# Mutating a minibinder against a Longimicrobium VapC toxin

The starting design was an 84-residue minibinder modelled against a type II toxin-antitoxin system VapC family toxin from Longimicrobium sp. All structures and binding outcomes here were computed, and none was measured.

Target sequence: MPKPRIYLDTTIPSAFHTDRADPDMIERRATTRIWWDVAARSFELVVSDVVLQELSDGRPEQALLRLELVKNLRRLRSGPAELATALAYMRQKVMPGNPLADALHLAIASHQRCDVLVTWNYHHLANPNKLDRIKKLNAGMGLFLPRILTPKQLLEGG

Starting binder sequence: DLEEFREFLLEIYYKTKKDFSGPDLYLIFHKLKGNPYFGDDPESRERRRLAFFFFQQLDSGYSLEDAVEIVMEFYEEYLELMKQ

A model of the two together, with the target as the first chain:
């Protein structure tokens, strides 16, 4: 049986290796680590060149830890088709905040037929009004739309 | 701006000679981070992202000319969208 493919956006390895001491980040780190232990046995975890680039821009000590965590995962590429899809998302203004990175995460996960995009940035990627527009855009391009979930949601049965 | 960035991509290509034979992505990061055209401001971070994508197109087998055009076409449309 094929394992479900789970695309990890940058927030997942970042939360796994955060040194922030505030309670919300400590809880997020703990939840991410618990989810990771289960997920690594049950799913195909993947990242992309966008994730690796974003991790590389962090503080050097943290970047090395986070890159080491994901170094053996399959790396999905942002080729011309993924770039074109990301631009389509940005033209339709379906992603607030940092639109380039979020648009690329979803474009890559869609083209590479990931079953789930896992992220702590749920509210930026899965605004209900914009999710319908994203679904229509993907359908018009013949693309599958991954489920967008947090590690907490996945632990609770998704 | 666009022509300056195109010349930058060519410059870093020839400086690095596309040497990713021992590919550790933080090695790519360190080569780009040390470049005098890259700082810690948002615009410089975006240029590093685009330069990283350029190298990924080369690693995927695109020619130098095609990799430059892929990234420059994306960058031009990105800049137009950010004006809105």
């Amino acid at each position: 049986m094929p394992k479900p493919r789970i695309y990890l956006d940058t927030t997942i390895p970042s939360a796994f290796h955060t040194d922030r001491a505030d309670p919300d980040m400590i809880e997020r780190r703990a939840t991410t680590r618990i989810w990771w232990d289960v997920a690594a046995r049950s799913f195909e975890l993947v990242v992309s060149d966008v994730v690796l680039q974003e991790l590389s821009d962090g503080r050097p000590e943290q970047a090395l830890l986070r890159l080491e965590l994901v170094k053996n995962l399959r790396r999905l590429r942002s080729g011309p088709a993924e770039l074109a899809t990301a631009l389509a998302y940005m033209r339709q203004k379906v992603m607030p905040g940092n639109p380039l990175a979020d648009a690329l995460h979803l474009a890559i996960a869609s083209h590479q037929r990931c079953d789930v995009l896992v992220t702590w940035n749920y509210h930026h990627l899965a605004n209900p009004n914009k999710l319908d527009r994203i679904k229509k855009l993907n359908a018009g391009m013949g693309l599958f739309l991954p489920r967008i979930l947090t590690p907490k949601q996945l632990l609770e049965g998704g | 701006d666009l022509e300056e960035f195109r010349e930058f991509l060519l410059e870093i290509y020839y400086k690095t000679k596309k040497d990713f034979s021992g590919p550790d992505l933080y090695l790519i990061f360190h080569k780009l981070k040390g470049n005098p055209y890259f700082g810690d401001d948002p615009e410089s971070r975006e240029r590093r992202r685009l330069a990283f994508f350029f190298f990924q197109q080369l690693d995927s087998g695109y020619s130098l000319e095609d990799a430059v055009e892929i990234v420059m076409e994306f960058y031009e449309e990105y800049l137009e969208l950010m004006k809105q």

The binder met the target mainly through helices 3 and 4. On helix 3, Arg48 and Arg49 formed salt bridges with target Asp57 and Glu54, Phe52 lay against target Asp49 and Gln53, and Phe53 against target Val50 and Leu104. On helix 4, Phe74, Tyr78 and Leu81 covered a hydrophobic patch including target Leu83, Leu87, Met90 and Leu100, while Glu77 paired with target Arg91.

Each trial mutated the incumbent, the best design up to that point, and was compared with it.

## Trial 1: F74Y

F74Y added a hydroxyl to binder Phe74, which sat on helix 4 against target Leu83, Leu87 and Leu100. The swap was predicted to leave a weaker binder.

Tyr74 touched the same leucines, but binder Ile70 lost target Pro80 and binder Tyr78 lost target Leu100. The polar hydroxyl probably suited this greasy surface poorly and disturbed nearby packing.

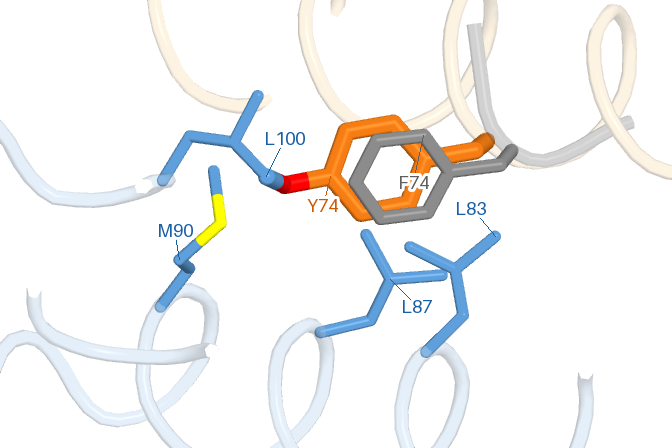
F74Y, with the old side chain in gray, the new one in orange, and target Leu83, Leu87, Met90 and Leu100 in blue. The close-ups each come from a single predicted structure, whose polar contacts are dashed; only those that persist from model to model count as bonds in the text.

## Trial 2: F29L

F29L replaced binder Phe29 on helix 2, which rested on target Ser56 and Asp57. The variant was expected to be better able to bind, and became the incumbent.

Leu29 kept Ser56 and exchanged Asp57 for target Leu52 and Gln53. The phenyl ring may have been a poor neighbor for the aspartate, though the contacts did not establish the cause.

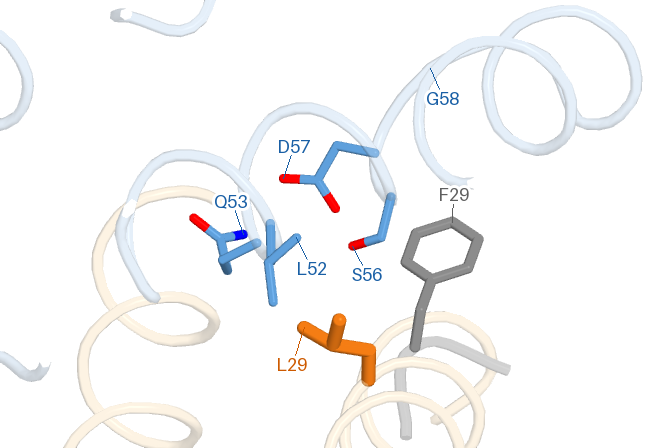
F29L beside target Leu52, Gln53, Ser56 and Asp57.

## Trial 3: F52E, F53Y and M82Q

On binder helix 3, F52E replaced a ring touching target Asp49 and Gln53, and F53Y altered one touching target Val50, Ser78, Leu83 and Leu104. M82Q changed a helix 4 residue that grazed target Met90 and Asn98. In the prediction, the combination was highly detrimental to binding.

The variant could not be placed reliably on the target, so its contacts were unknown. A carboxylate near target Asp49 and a hydroxyl among hydrophobic residues were both plausible liabilities, but no mutation could be blamed individually.

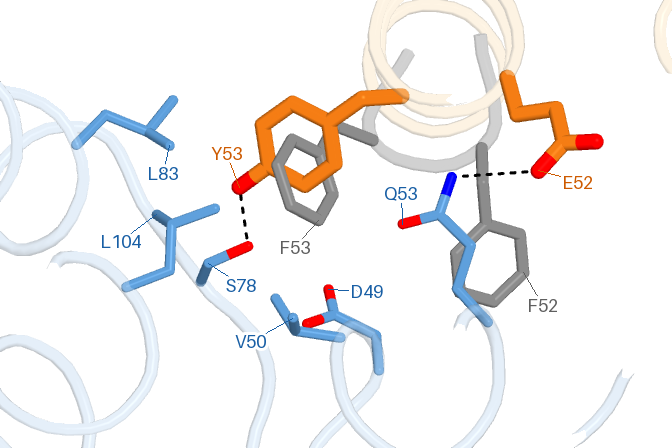
F52E and F53Y with target Asp49, Val50, Gln53, Leu83 and Leu104.

## Trial 4: L29A

L29A shortened binder Leu29, which lay against target Leu52, Gln53 and Ser56. The computed verdict was roughly neutral, and leucine stayed.

Ala29 only brushed Gln53 and Ser56. Binder Gln56 gained a hydrogen bond to target Ser78, while binder Arg49 stopped packing against target Gln53. The leucine's own packing apparently contributed little, so the gain in trial 2 may have come from removing phenylalanine.

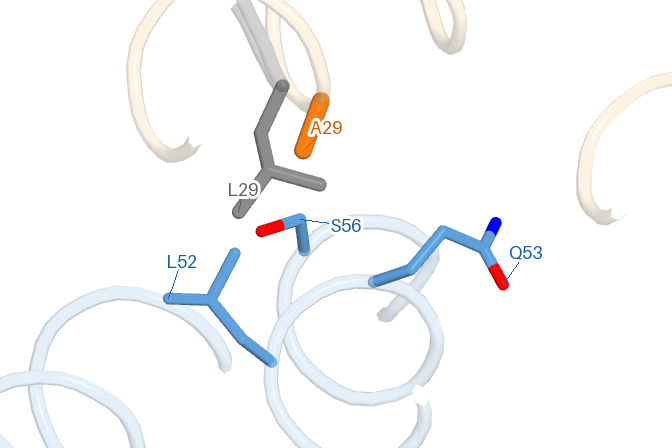
L29A facing target Leu52, Gln53 and Ser56.

## Trial 5: R45Q, Y62F and I70Y

R45Q neutralized a binder helix 3 residue in slight contact with target Asp57. Y62F, in a loop, and I70Y, on helix 4, changed binder residues that both touched target Pro80. Together they were expected to weaken the complex greatly.

Gln45 grazed target Gln53 and Asp57, Phe62 kept Pro80, and Tyr70 reached both Pro80 and target Leu83. These contacts did not explain the drop. Crowding by Tyr70 or the loss of positive charge near Asp57 might have contributed.

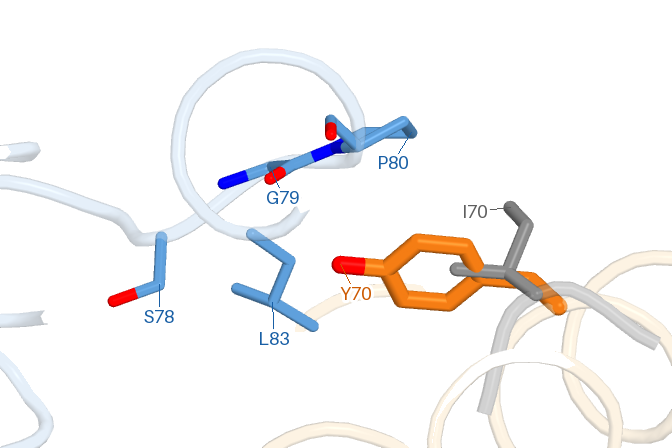
I70Y near target Ser78, Gly79, Pro80 and Leu83.

## Trial 6: R49T

R49T replaced binder Arg49 on helix 3, which hydrogen-bonded to target Gln53, formed a salt bridge with Glu54, and packed against both and Ala101. The variant was modelled as binding more weakly than the incumbent.

Thr49 retained only the hydrogen bond to Gln53. New contacts from binder Leu50 to target Leu100 and binder Gln56 to target Ser78 did not compensate. Threonine was probably too short to fill the site, and its beta-branching is unfavorable in helices.

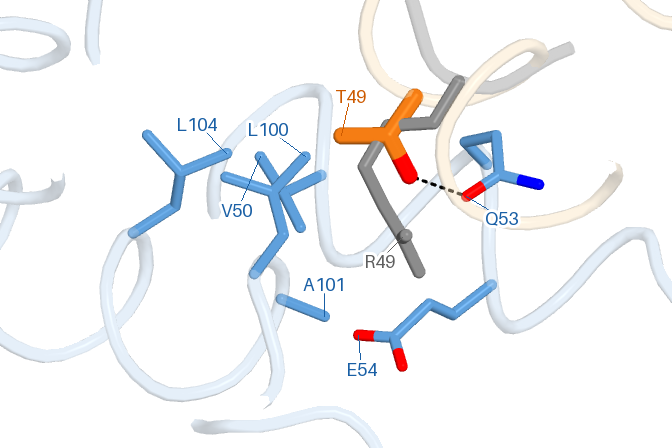
R49T among target Val50, Gln53, Glu54 and Ala101.

## Trial 7: D59K

D59K reversed the charge of binder Asp59, a helix 3 residue with no persistent target contact. The predicted result was a weaker binder.

Lys59 found no lasting partner either, although binder Lys33 gained a hydrogen bond to the backbone of target Asp57. Direct contacts did not account for the loss, but repulsion from nearby target Arg77 was a possible cause.

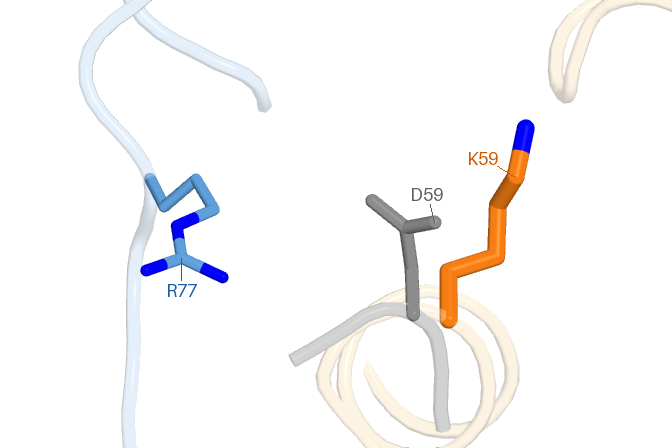
D59K and target Arg77.

## Trial 8: L29I

L29I put an isomer in place of binder Leu29, which touched target Leu52, Gln53 and Ser56. The variant was predicted to be about as able to bind, and the incumbent stayed.

Ile29 touched only Ser56, and binder Arg49 lost its hydrogen bond to target Gln53. As with alanine, reduced packing here seemed to cost little.

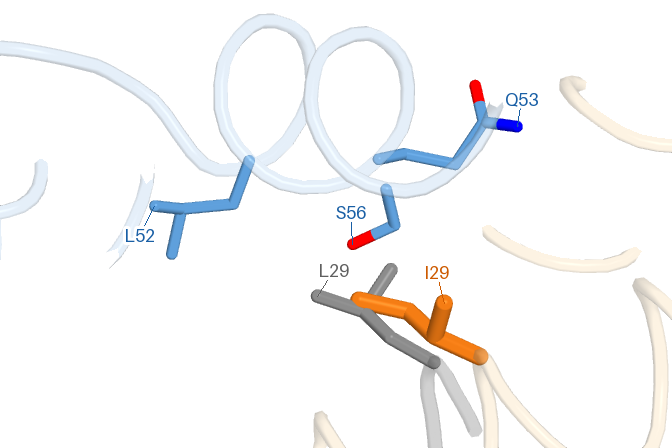
L29I next to target Leu52, Gln53 and Ser56.

## Trial 9: R49W

R49W substituted a large aromatic residue for binder Arg49, which contacted target Gln53, Glu54 and Ala101. The model rated it detrimental to binding.

Trp49 lost the Glu54 salt bridge but still touched all of those residues, kept a hydrogen bond to Gln53, and added target Val50 and Leu104. The wider contact brought no benefit, perhaps because the rigid indole fitted awkwardly.

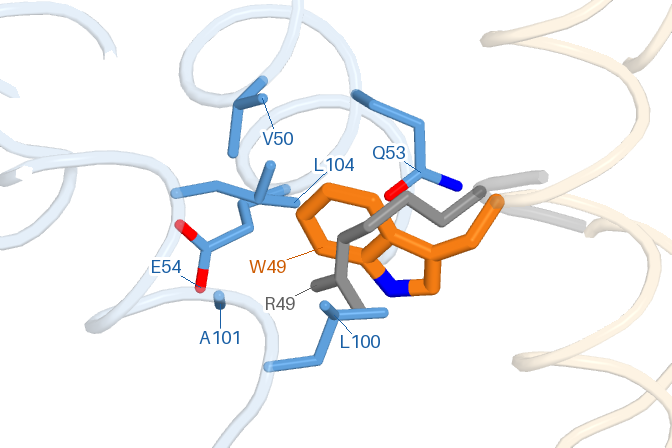
R49W surrounded by target Val50, Gln53, Glu54, Ala101 and Leu104.

## Trial 10: R49L

R49L removed the side chain with which binder Arg49 bonded to target Gln53 and Glu54 and touched Ala101. The predicted effect on binding was about neutral, and arginine stayed.

Leu49 packed against target Val50, Gln53, Leu100, Ala101 and Leu104. Binder Leu25 and Leu50 picked up target Leu52 and Leu100, respectively, while binder Tyr78 lost Leu100. Hydrophobic packing apparently offset the missing polar bonds, suggesting that the salt bridge was dispensable.

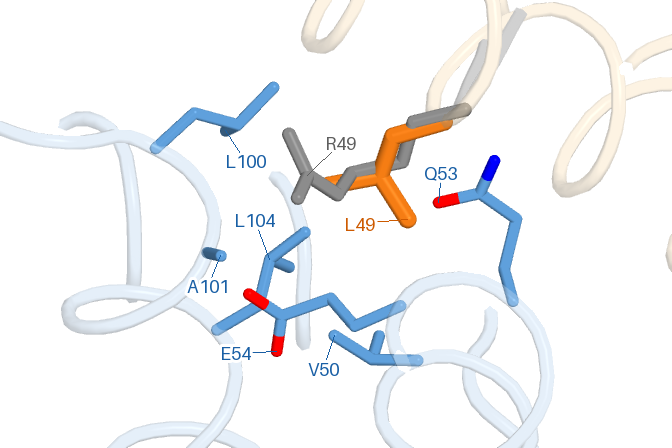
R49L with target Val50, Gln53, Leu100, Ala101 and Leu104.

## Trial 11: L81Q

L81Q placed an amide at binder Leu81, which sat on helix 4 against target Met90 and Arg91. The mutation was expected to weaken the complex.

Gln81 traded that packing for a hydrogen bond to the Met90 backbone. Binder Phe53 lost target Ser78 and Leu83, and gains elsewhere, including a salt bridge from binder Arg45 to target Asp57, did not make up the difference. The site probably needed nonpolar cover.

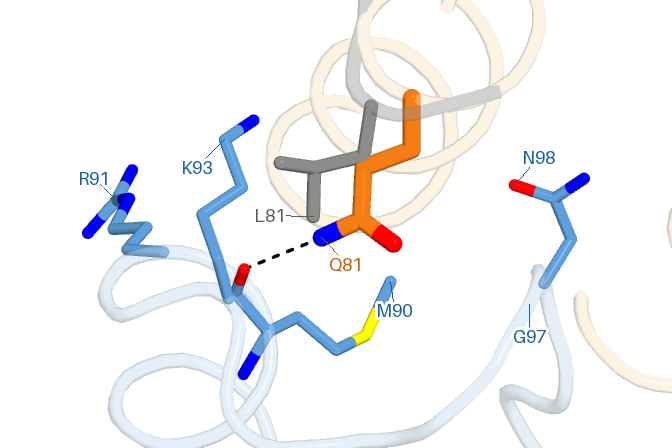
L81Q near target Met90, Arg91 and Lys93, with the old binder laid onto the new pose.

## Trial 12: L29F, F53A and Y62A

L29F restored the original ring at binder Leu29, which touched target Leu52, Gln53 and Ser56. F53A truncated binder Phe53, which lay against target Val50, Ser78, Leu83 and Leu104, and Y62A truncated binder Tyr62, which touched target Pro80. The variant was computed to bind far more weakly than the incumbent.

Phe29 contacted target Gln53, Ser56 and Asp57, Ala53 scarcely reached Leu83, and Ala62 had no stable contact. Emptying the Phe53 site was a plausible cost, but it could not be separated from losing Tyr62 or reversing trial 2.

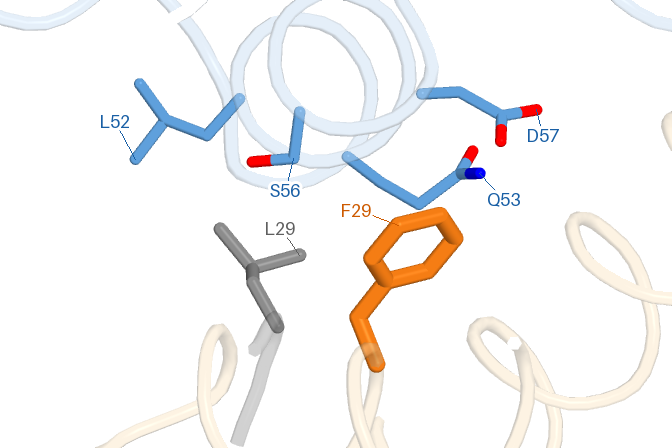
L29F alongside target Leu52, Gln53, Ser56 and Asp57.

## Trial 13: E46D, E80D and L81I

E46D shortened binder Glu46 on helix 3, which touched target Leu100. On helix 4, E80D shortened Glu80, which had no steady partner, and L81I reshaped Leu81, which touched target Met90 and Arg91. The swaps were predicted to give a stronger binder, which became the incumbent.

Asp46 kept Leu100, Asp80 formed a salt bridge with Arg91, and Ile81 added target Leu87 to the leucine's contacts. Binder Leu50 gained target Leu83 and Leu100, while binder Phe74 and Tyr78 lost Leu100 and binder Tyr62 lost Pro80. A better fit around Arg91 may have helped, though no mutation was tested alone.

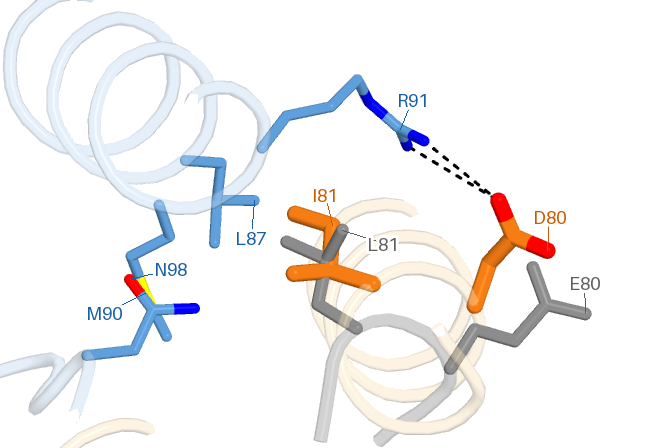
E80D and L81I with target Leu87, Met90 and Arg91.

## Trial 14: L29W

L29W enlarged binder Leu29, which now touched target Leu52 and Gln53. The variant was expected to bind about equally well, and leucine was retained.

Trp29 packed against Gln53 and hydrogen-bonded to target Ser56 and Asp57, while binder Lys33 lost its contacts with target Ser56 and Gly58. Gains and losses may have cancelled. Since tryptophan was tolerated, bulk alone was unlikely to explain phenylalanine's poorer showing.

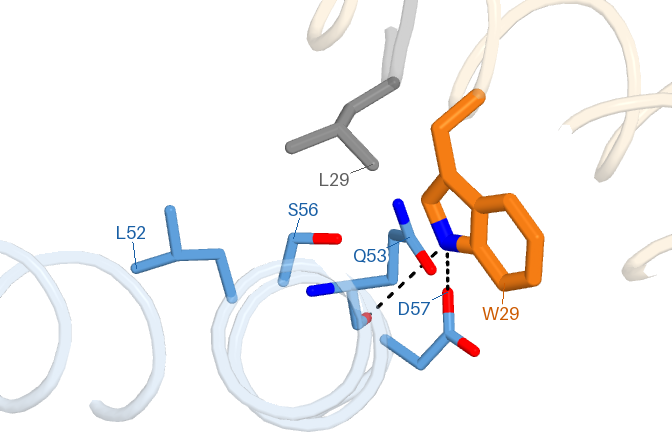
L29W against target Leu52, Gln53, Ser56 and Asp57.

## Trial 15: R49Q

R49Q neutralized binder Arg49, which in this incumbent packed against target Glu54 and Ala101 and formed a salt bridge with Glu54. The mutation was predicted to benefit binding and was carried into the new incumbent.

Gln49 packed against target Val50 and Gln53, hydrogen-bonding to Gln53 and the Val50 backbone. Some contacts elsewhere disappeared, including a hydrogen bond from binder Gln56 to target Asp49. Glutamine probably combined leucine-like size with useful polar bonds, where threonine had been short and tryptophan bulky, although those were tested on an earlier incumbent.

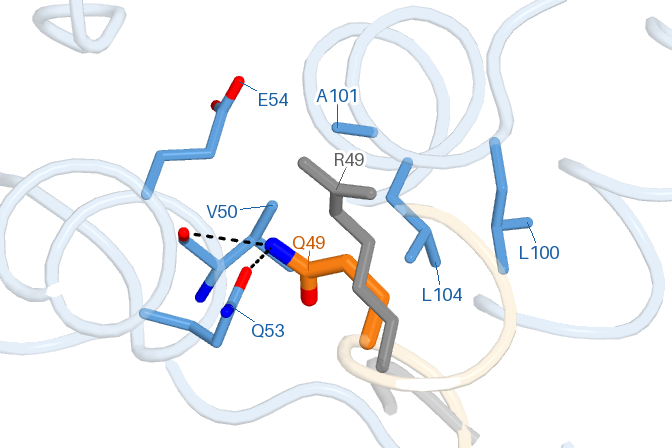
R49Q beside target Val50, Gln53, Glu54 and Ala101.

## Trial 16: I81S

I81S put a small polar residue at binder Ile81, which covered target Leu87, Met90 and Arg91. The computed binding verdict was unfavorable.

Ser81 kept only the Arg91 packing and added a backbone hydrogen bond to target Lys93, while binder Asp80 lost its salt bridge with Arg91. As with glutamine at this position, a hydrogen bond seemed a poor substitute for hydrophobic contact.

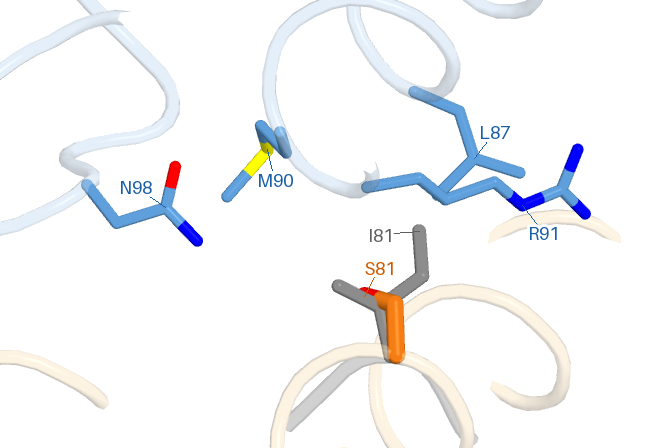
I81S opposite target Leu87, Met90 and Arg91.

## Trial 17: Q57R

Q57R lengthened and charged binder Gln57 on helix 3, which hydrogen-bonded to the backbone of target Ser78. It was expected to leave the complex essentially unchanged and was not adopted.

Arg57 preserved that bond and also touched target Pro80. Either side chain could apparently serve as the donor, and the extra packing added little.

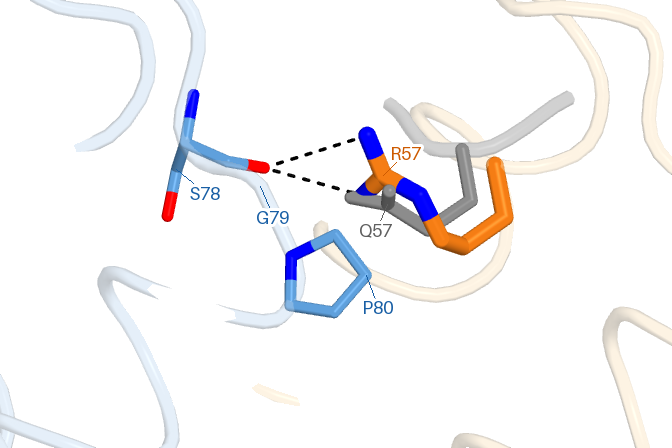
Q57R with target Ser78, Gly79 and Pro80.

## The final design

The best design overall came from trial 15 and carried F29L, E46D, R49Q, E80D and L81I. It was predicted to bind far better than the starting design, with a confidently modelled interface.

Final binder sequence: DLEEFREFLLEIYYKTKKDFSGPDLYLILHKLKGNPYFGDDPESRDRRQLAFFFFQQLDSGYSLEDAVEIVMEFYEEYLDIMKQ

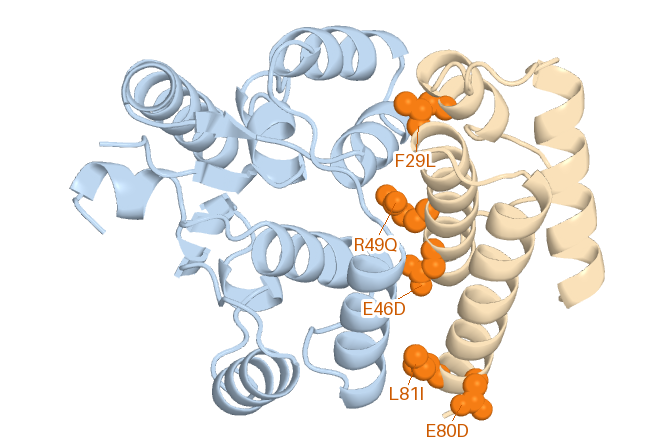
The final complex, with the target in pale blue, the binder in pale orange, and side chains that differ from the start as orange spheres.

## What the target wants from a binder

The predictions favored nonpolar cover for target Leu83, Leu87, Met90 and Leu100, supplied by binder Leu50, Phe53, Phe74, Tyr78 and Ile81. Position 74 preferred phenylalanine to tyrosine, and position 81 preferred leucine or isoleucine to polar residues. Variants altering Phe53 fared very poorly, although always alongside other mutations.

At binder position 49, facing target Val50 and Gln53, the predictions favored a medium-sized side chain, especially glutamine, over threonine or tryptophan. Position 29 accepted leucine, alanine, isoleucine and tryptophan but did less well with phenylalanine. Position 57 accepted glutamine or arginine as a donor to the target Ser78 backbone.

Complementary charges bordered the final modelled interface: binder Arg48 paired with target Asp57, binder Asp59 with target Arg77, and binder Glu77 and Asp80 with target Arg91. The predictions argued against lysine at position 59, and against trading hydrophobic packing on helix 4 for hydrogen bonds.